# Reading a nanobody interface on aldoketomutase

The surface this nanobody covers on aldoketomutase from Coriobacteriia is a patchwork of helices, strands and loops, where nonpolar side chains lie among charged ones, many of them acidic. All structures and binding effects here are model predictions, so experiments might show something different.

Target sequence: MKARFVHRCTHVLDKEATIAFYEKALGFRVVREKGPEDGSWTNTFMVNDESPFELELTWNRGYTEPYENGGKDTHIAFRVDDYDVYHALHDEMGCIVRENPRMGLYFITDPDGQWIEILPEQ

Starting nanobody: QWQLVESGGGLVQAGGSLRLSCTASGFTSNPFFTAWYRQTAGNEREWVAFIFGKVGTAYAKSVKGRFTISRDNAKNTVYLQMNSLKPEDTAVYYCATRTRDSSGRVLSHWGQGTPVTVSS

Numbering is sequential along each chain and follows no antibody scheme. At the start, binder F32 and F33 in CDR1, the first binding loop, rest against target P111. In CDR2, binder F50 meets target A17 and A20, while binder F52 sits among target F21, G94, C95, D110 and P111. In CDR3, binder R98 forms salt bridges with target D14 and D112.

Each design is made from the incumbent, the best design so far, and compared with it. Edits always name binder residues.

## F50K

The thing to know about F50K is that it is predicted to weaken the interaction greatly. The CDR2 phenylalanine covers target A17 and A20, small nonpolar residues on a helix. With lysine, the nanobody cannot be placed reliably, so there are no new contacts to read. A reasonable inference is that an alanine surface offers a charge nothing in return for the water it loses. The starting design remains the incumbent.

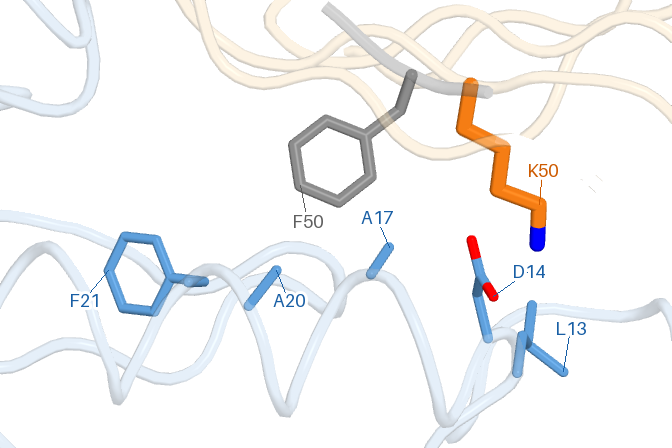
F50K is shown with the old side chain in gray, the new one in orange, and target L13, D14, A17, A20 and F21 in blue. Throughout, dashed lines are the polar contacts of just the one model drawn; some don't hold up in repeat predictions, and the text doesn't count them.

## R100F/G104L

The likely effect of R100F/G104L, as modelled, is stronger binding. In CDR3, R100 hydrogen-bonds to target T109, and G104 only grazes target G71. F100 gives up that bond but lies against target T109, G113 and W115, while L104 reaches target K72 and W115.

Elsewhere, binder F32 gains target G113 and binder K61 bonds to target E16, while CDR2 loses contact with target A20 and backbone bonds to target E92 and M93. Burying nonpolar surface around the tryptophan plausibly outweighs these losses, though neither edit can be credited alone. Both are carried forward.

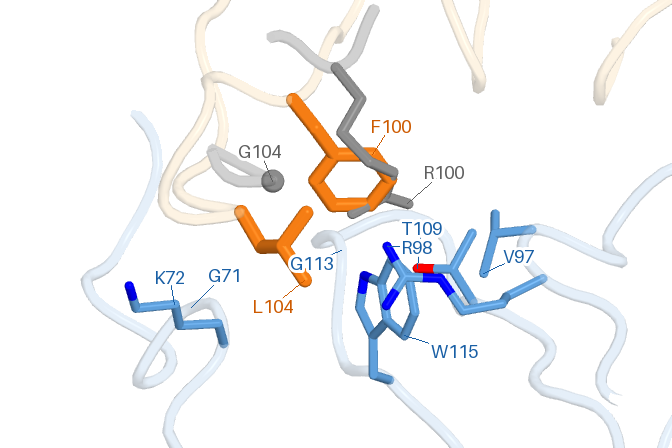
R100F/G104L is shown with target K72, T109, G113 and W115.

## V55N

The V55N variant's affinity is estimated to be higher than the incumbent's. This CDR2 valine leans on target E92, but its side chain cannot hydrogen-bond. Asparagine keeps the contact and adds a hydrogen bond, which probably makes it a better neighbor for the glutamate. N55 joins the incumbent.

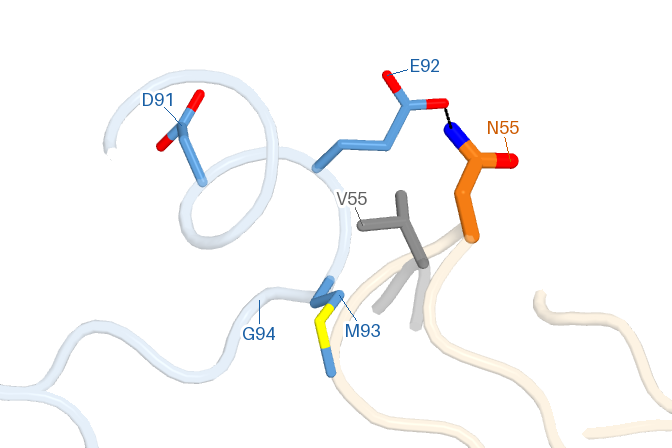
V55N is shown beside target D91, E92, M93 and G94.

## F52I/S108Q

The thing to know about F52I/S108Q is that it sharply weakens the predicted interaction. I52 retains target F21 and C95 but loses the ring's contacts with target G94, D110 and P111. In CDR3, Q108 keeps serine's contact with target P66 and adds a hydrogen bond to the backbone of target T64. Losing the broad, flat ring seems the likelier cause, although the edits are not separated. Neither is kept.

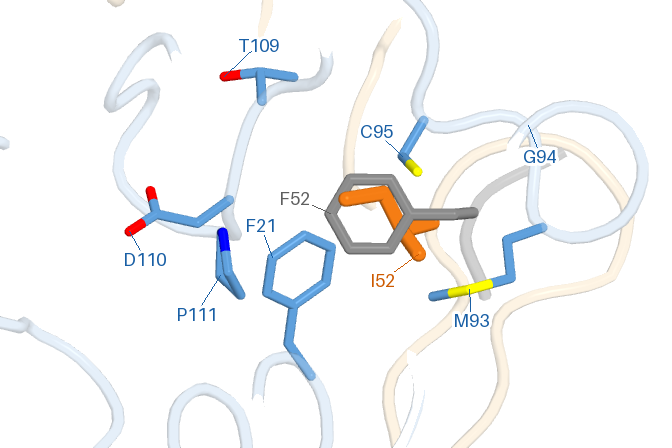
F52I is shown among target F21, G94, C95, D110 and P111.

## F32K/G53L

The expected effect of F32K/G53L is that binding gets much weaker. In the incumbent, F32 touches target T109, P111 and G113, and G53 brushes target M93 and G94. The variant has no dependable modelled placement. Lysine may suit the ring's uncharged contacts poorly, or leucine may crowd a CDR2 position that needs glycine's flexibility. Both edits are dropped.

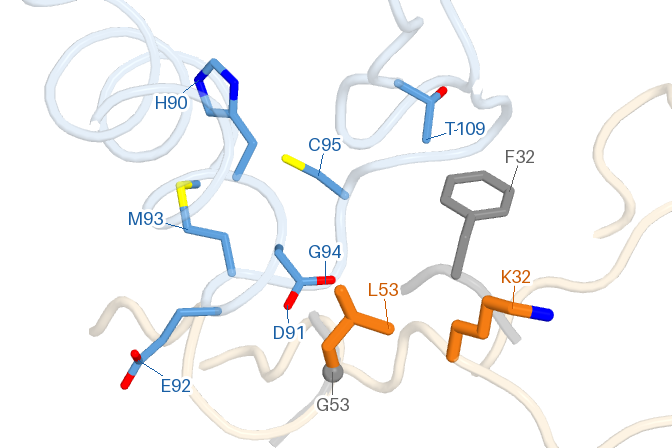
F32K/G53L is laid onto the earlier design's pose, near target M93, G94 and T109.

## N55R/L104G

The N55R/L104G variant's affinity is estimated to be close to the incumbent's. Where N55 hydrogen-bonds to target E92, arginine forms salt bridges with target D91 and E92 and bonds to the D91 backbone. Binder G56 also gains a backbone bond to target M93. Meanwhile, glycine at 104 gives up leucine's packing against target K72 and W115. A gain in CDR2 may cancel a loss in CDR3, but both effects could simply be small. The incumbent keeps N55 and L104.

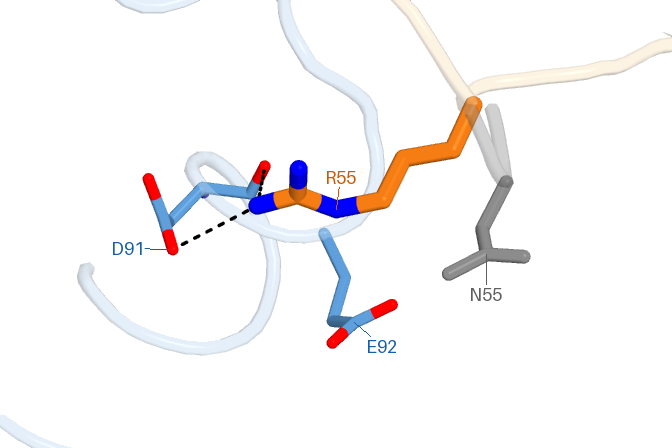
N55R is shown with target D91 and E92.

## F100Y/L104E

The thing to know about F100Y/L104E is that the computed interaction becomes far weaker. Y100 preserves the ring's current contacts with target V97, T109 and G113, adding hydrogen bonds to target T109, W115 and the G113 backbone. E104 still meets target K72 and W115 and gains a salt bridge with the target's R98.

These contacts do not explain the result. One possibility is that stripping water from the hydroxyl and carboxylate costs more than the new bonds repay. Neither edit is retained.

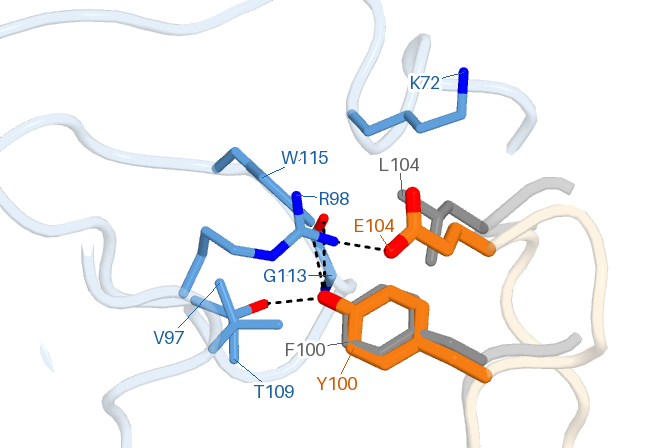
F100Y/L104E is shown with target K72, V97, R98, T109, G113 and W115.

## N55D

The predicted effect of N55D is that binding gets much weaker. Aspartate is nearly the same shape as asparagine, but it replaces a hydrogen-bond donor with a negative charge close to target E92. Since size hardly changes, repulsion between the carboxylates is the natural inference. N55 stays.

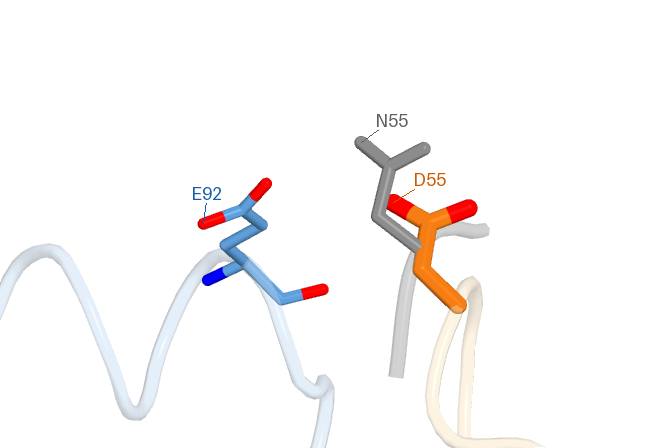
N55D is shown next to target E92.

## F52L

The F52L variant's affinity is estimated to be far below the incumbent's. Phenylalanine spans target F21 on a helix and the target loops carrying C95 and P111. No trustworthy arrangement emerges for the leucine variant. This isolated edit suggests that being hydrophobic is insufficient here, and that the ring's size or shape matters. F52 is retained.

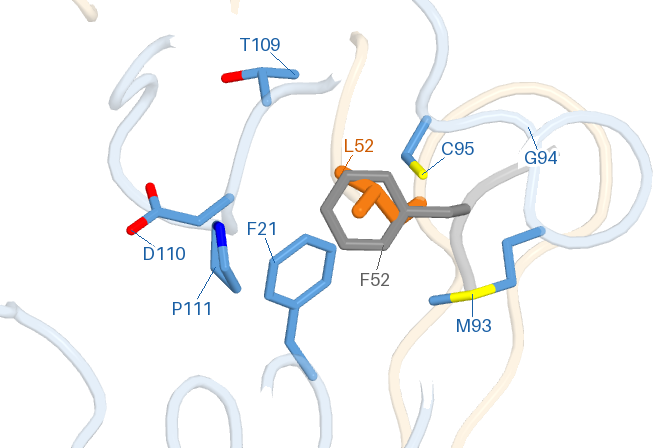
F52L is shown with target F21, G94, C95, D110 and P111.

## G56Q

The thing to know about G56Q is that it greatly weakens the modelled interaction. This CDR2 glycine only skims target K24, E92 and M93, whereas glutamine hydrogen-bonds to K24 and presses against M93. Binder F33 and K54 gain contacts too, but binder F32, Y37 and W47 lose packing against target T109, D14 and A17, respectively. The added bulk may shift the whole nanobody, spoiling its fit elsewhere. The incumbent keeps glycine.

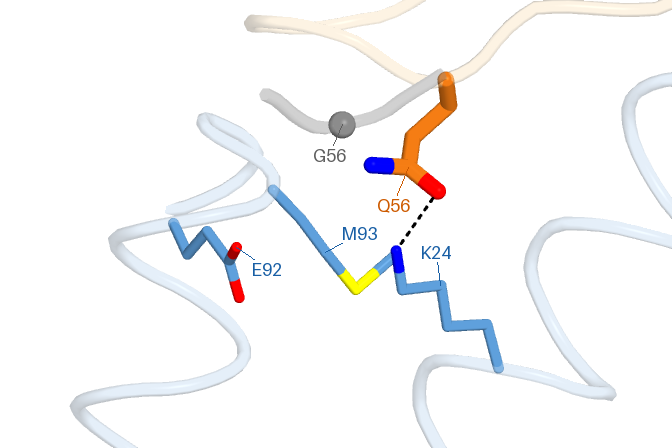
G56Q is shown beside target K24, E92 and M93.

## F33V

The expected effect of F33V is much weaker binding. Either CDR1 side chain touches target P111, so the visible differences lie farther away. Binder F32 loses target T109, binder Y37 loses packing against target D14, and binder E44 loses its salt bridge with target R61. New contacts from binder E44, W47 and F50 apparently fail to compensate. The small, branched valine may let the interface settle less favorably, and it is discarded.

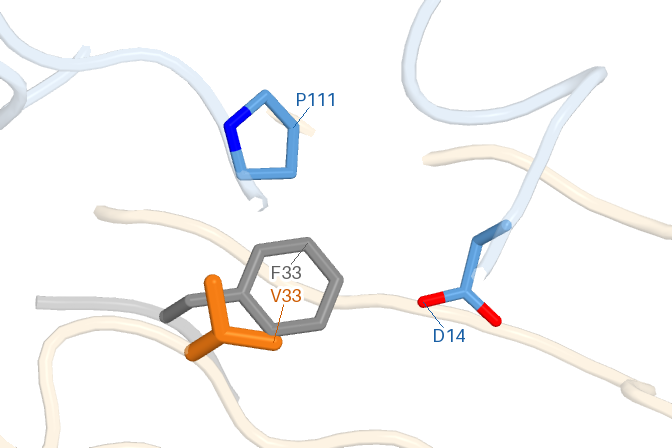
F33V is shown with target D14 and P111.

## F100W/L107K

The F100W/L107K variant's affinity is estimated to be about the same as the incumbent's. Tryptophan keeps phenylalanine's contacts with target T109 and G113 but loses target V97. Position 107, also in CDR3, hardly reaches target P66 as either leucine or lysine. The simplest reading is that the larger ring adds little and the charge is peripheral. Neither edit is carried forward.

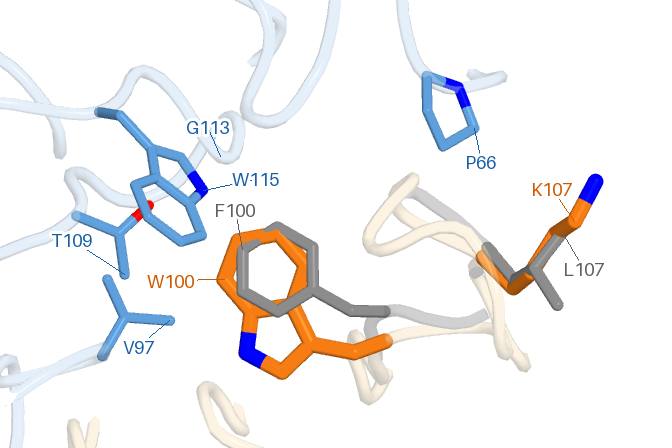
F100W/L107K is shown with target P66, V97, T109, G113 and W115.

## F33Y

The thing to know about F33Y is that it is predicted to strengthen the interaction. The ring still rests on target P111, and its new hydroxyl has no evident target partner. Elsewhere, binder W47 gains target D14, and binder G53 and K54 form backbone hydrogen bonds with target G94 and M93, respectively. Taken with F33V, this suggests that position 33 influences how the neighboring parts seat. Y33 enters the incumbent.

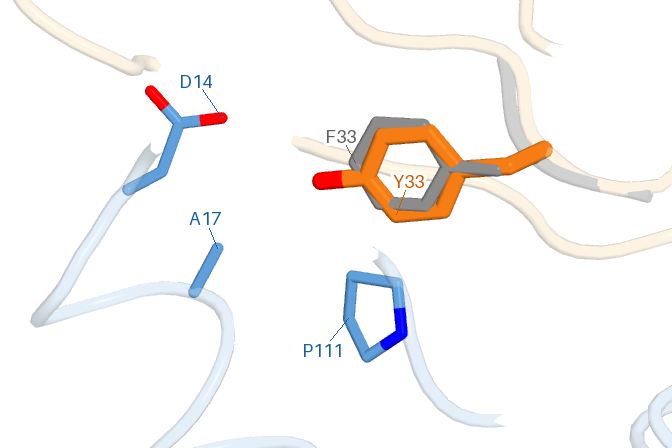
F33Y is shown near target D14, A17 and P111.

## F52G/V106I

The computed effect of F52G/V106I is that binding gets far weaker. Glycine abandons the ring's contacts with target F21, C95, T109, D110 and P111, and nearby binder F32, F50 and K54 lose contacts as well. In CDR3, I106 keeps valine's contact with target P66 and adds target G113. The gap at 52 is the probable cause, consistent with F52L, though this pair cannot establish it. Both edits are dropped.

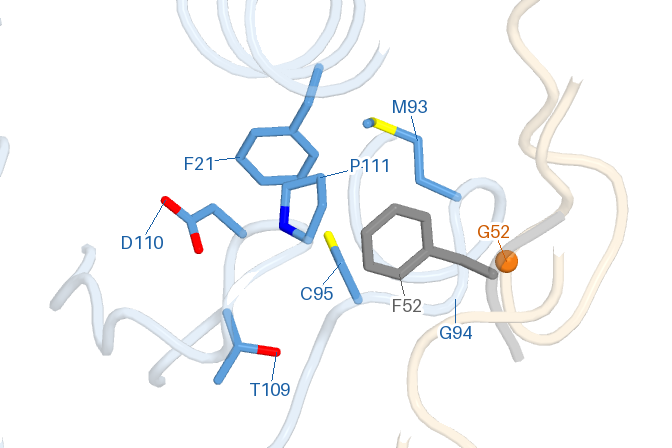
F52G is shown among target F21, M93, C95, T109, D110 and P111.

## F52L/L104D

The F52L/L104D variant's affinity is estimated to be lower than the incumbent's. Of the ring's partners, L52 keeps only target F21, while D104 holds target K72 but loses target W115. CDR2 also loses backbone bonds to target M93 and G94 and a salt bridge to target D91. Reduced packing plausibly explains the decline. It is milder than with F52L alone, but the incumbent now carries Y33, so aspartate's own effect is unclear. Neither edit is kept.

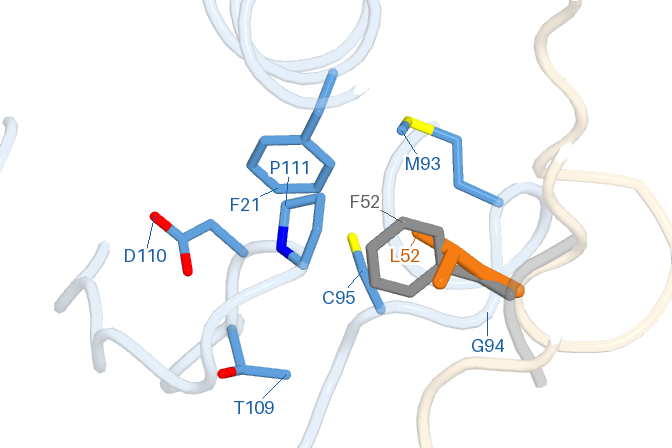
F52L is shown beside target F21, M93, G94, C95 and P111.

## What this target wants from a binder

The best design overall carries F33Y/V55N/R100F/G104L. It is predicted to bind far better than the start, and its interface is modelled with confidence.

Final nanobody: QWQLVESGGGLVQAGGSLRLSCTASGFTSNPFYTAWYRQTAGNEREWVAFIFGKNGTAYAKSVKGRFTISRDNAKNTVYLQMNSLKPEDTAVYYCATRTFDSSLRVLSHWGQGTPVTVSS

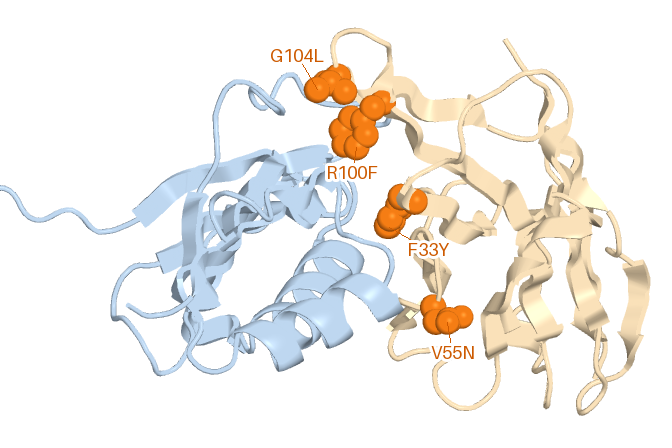
The whole final complex is shown with the target in pale blue, the binder in pale orange, and side chains that differ from the start as orange spheres.

The predictions favor an aromatic center: binder F50 against the target's A17 and F21 helix, F52 between target F21, C95 and P111, and tyrosine at 33 over target P111. In CDR3, they favor phenylalanine at 100 together with leucine at 104, covering target T109, G113, K72 and W115. Tryptophan at 100 appears tolerated.

Beside target E92, they favor a hydrogen-bond donor at binder position 55, namely asparagine or possibly arginine, followed by glycine at 56. Binder R98 and framework Y37 and W47 also engage the target around D14, though no edit tests them.

The predictions argue against shrinking binder positions 33 or 52, and against lysine at 50, aspartate at 55 or glutamine at 56. F32K/G53L and F100Y/L104E are disfavored as pairs. Extra hydrogen bonds alone do not ensure stronger predicted binding, so weigh each against the water it displaces and the packing it may disturb.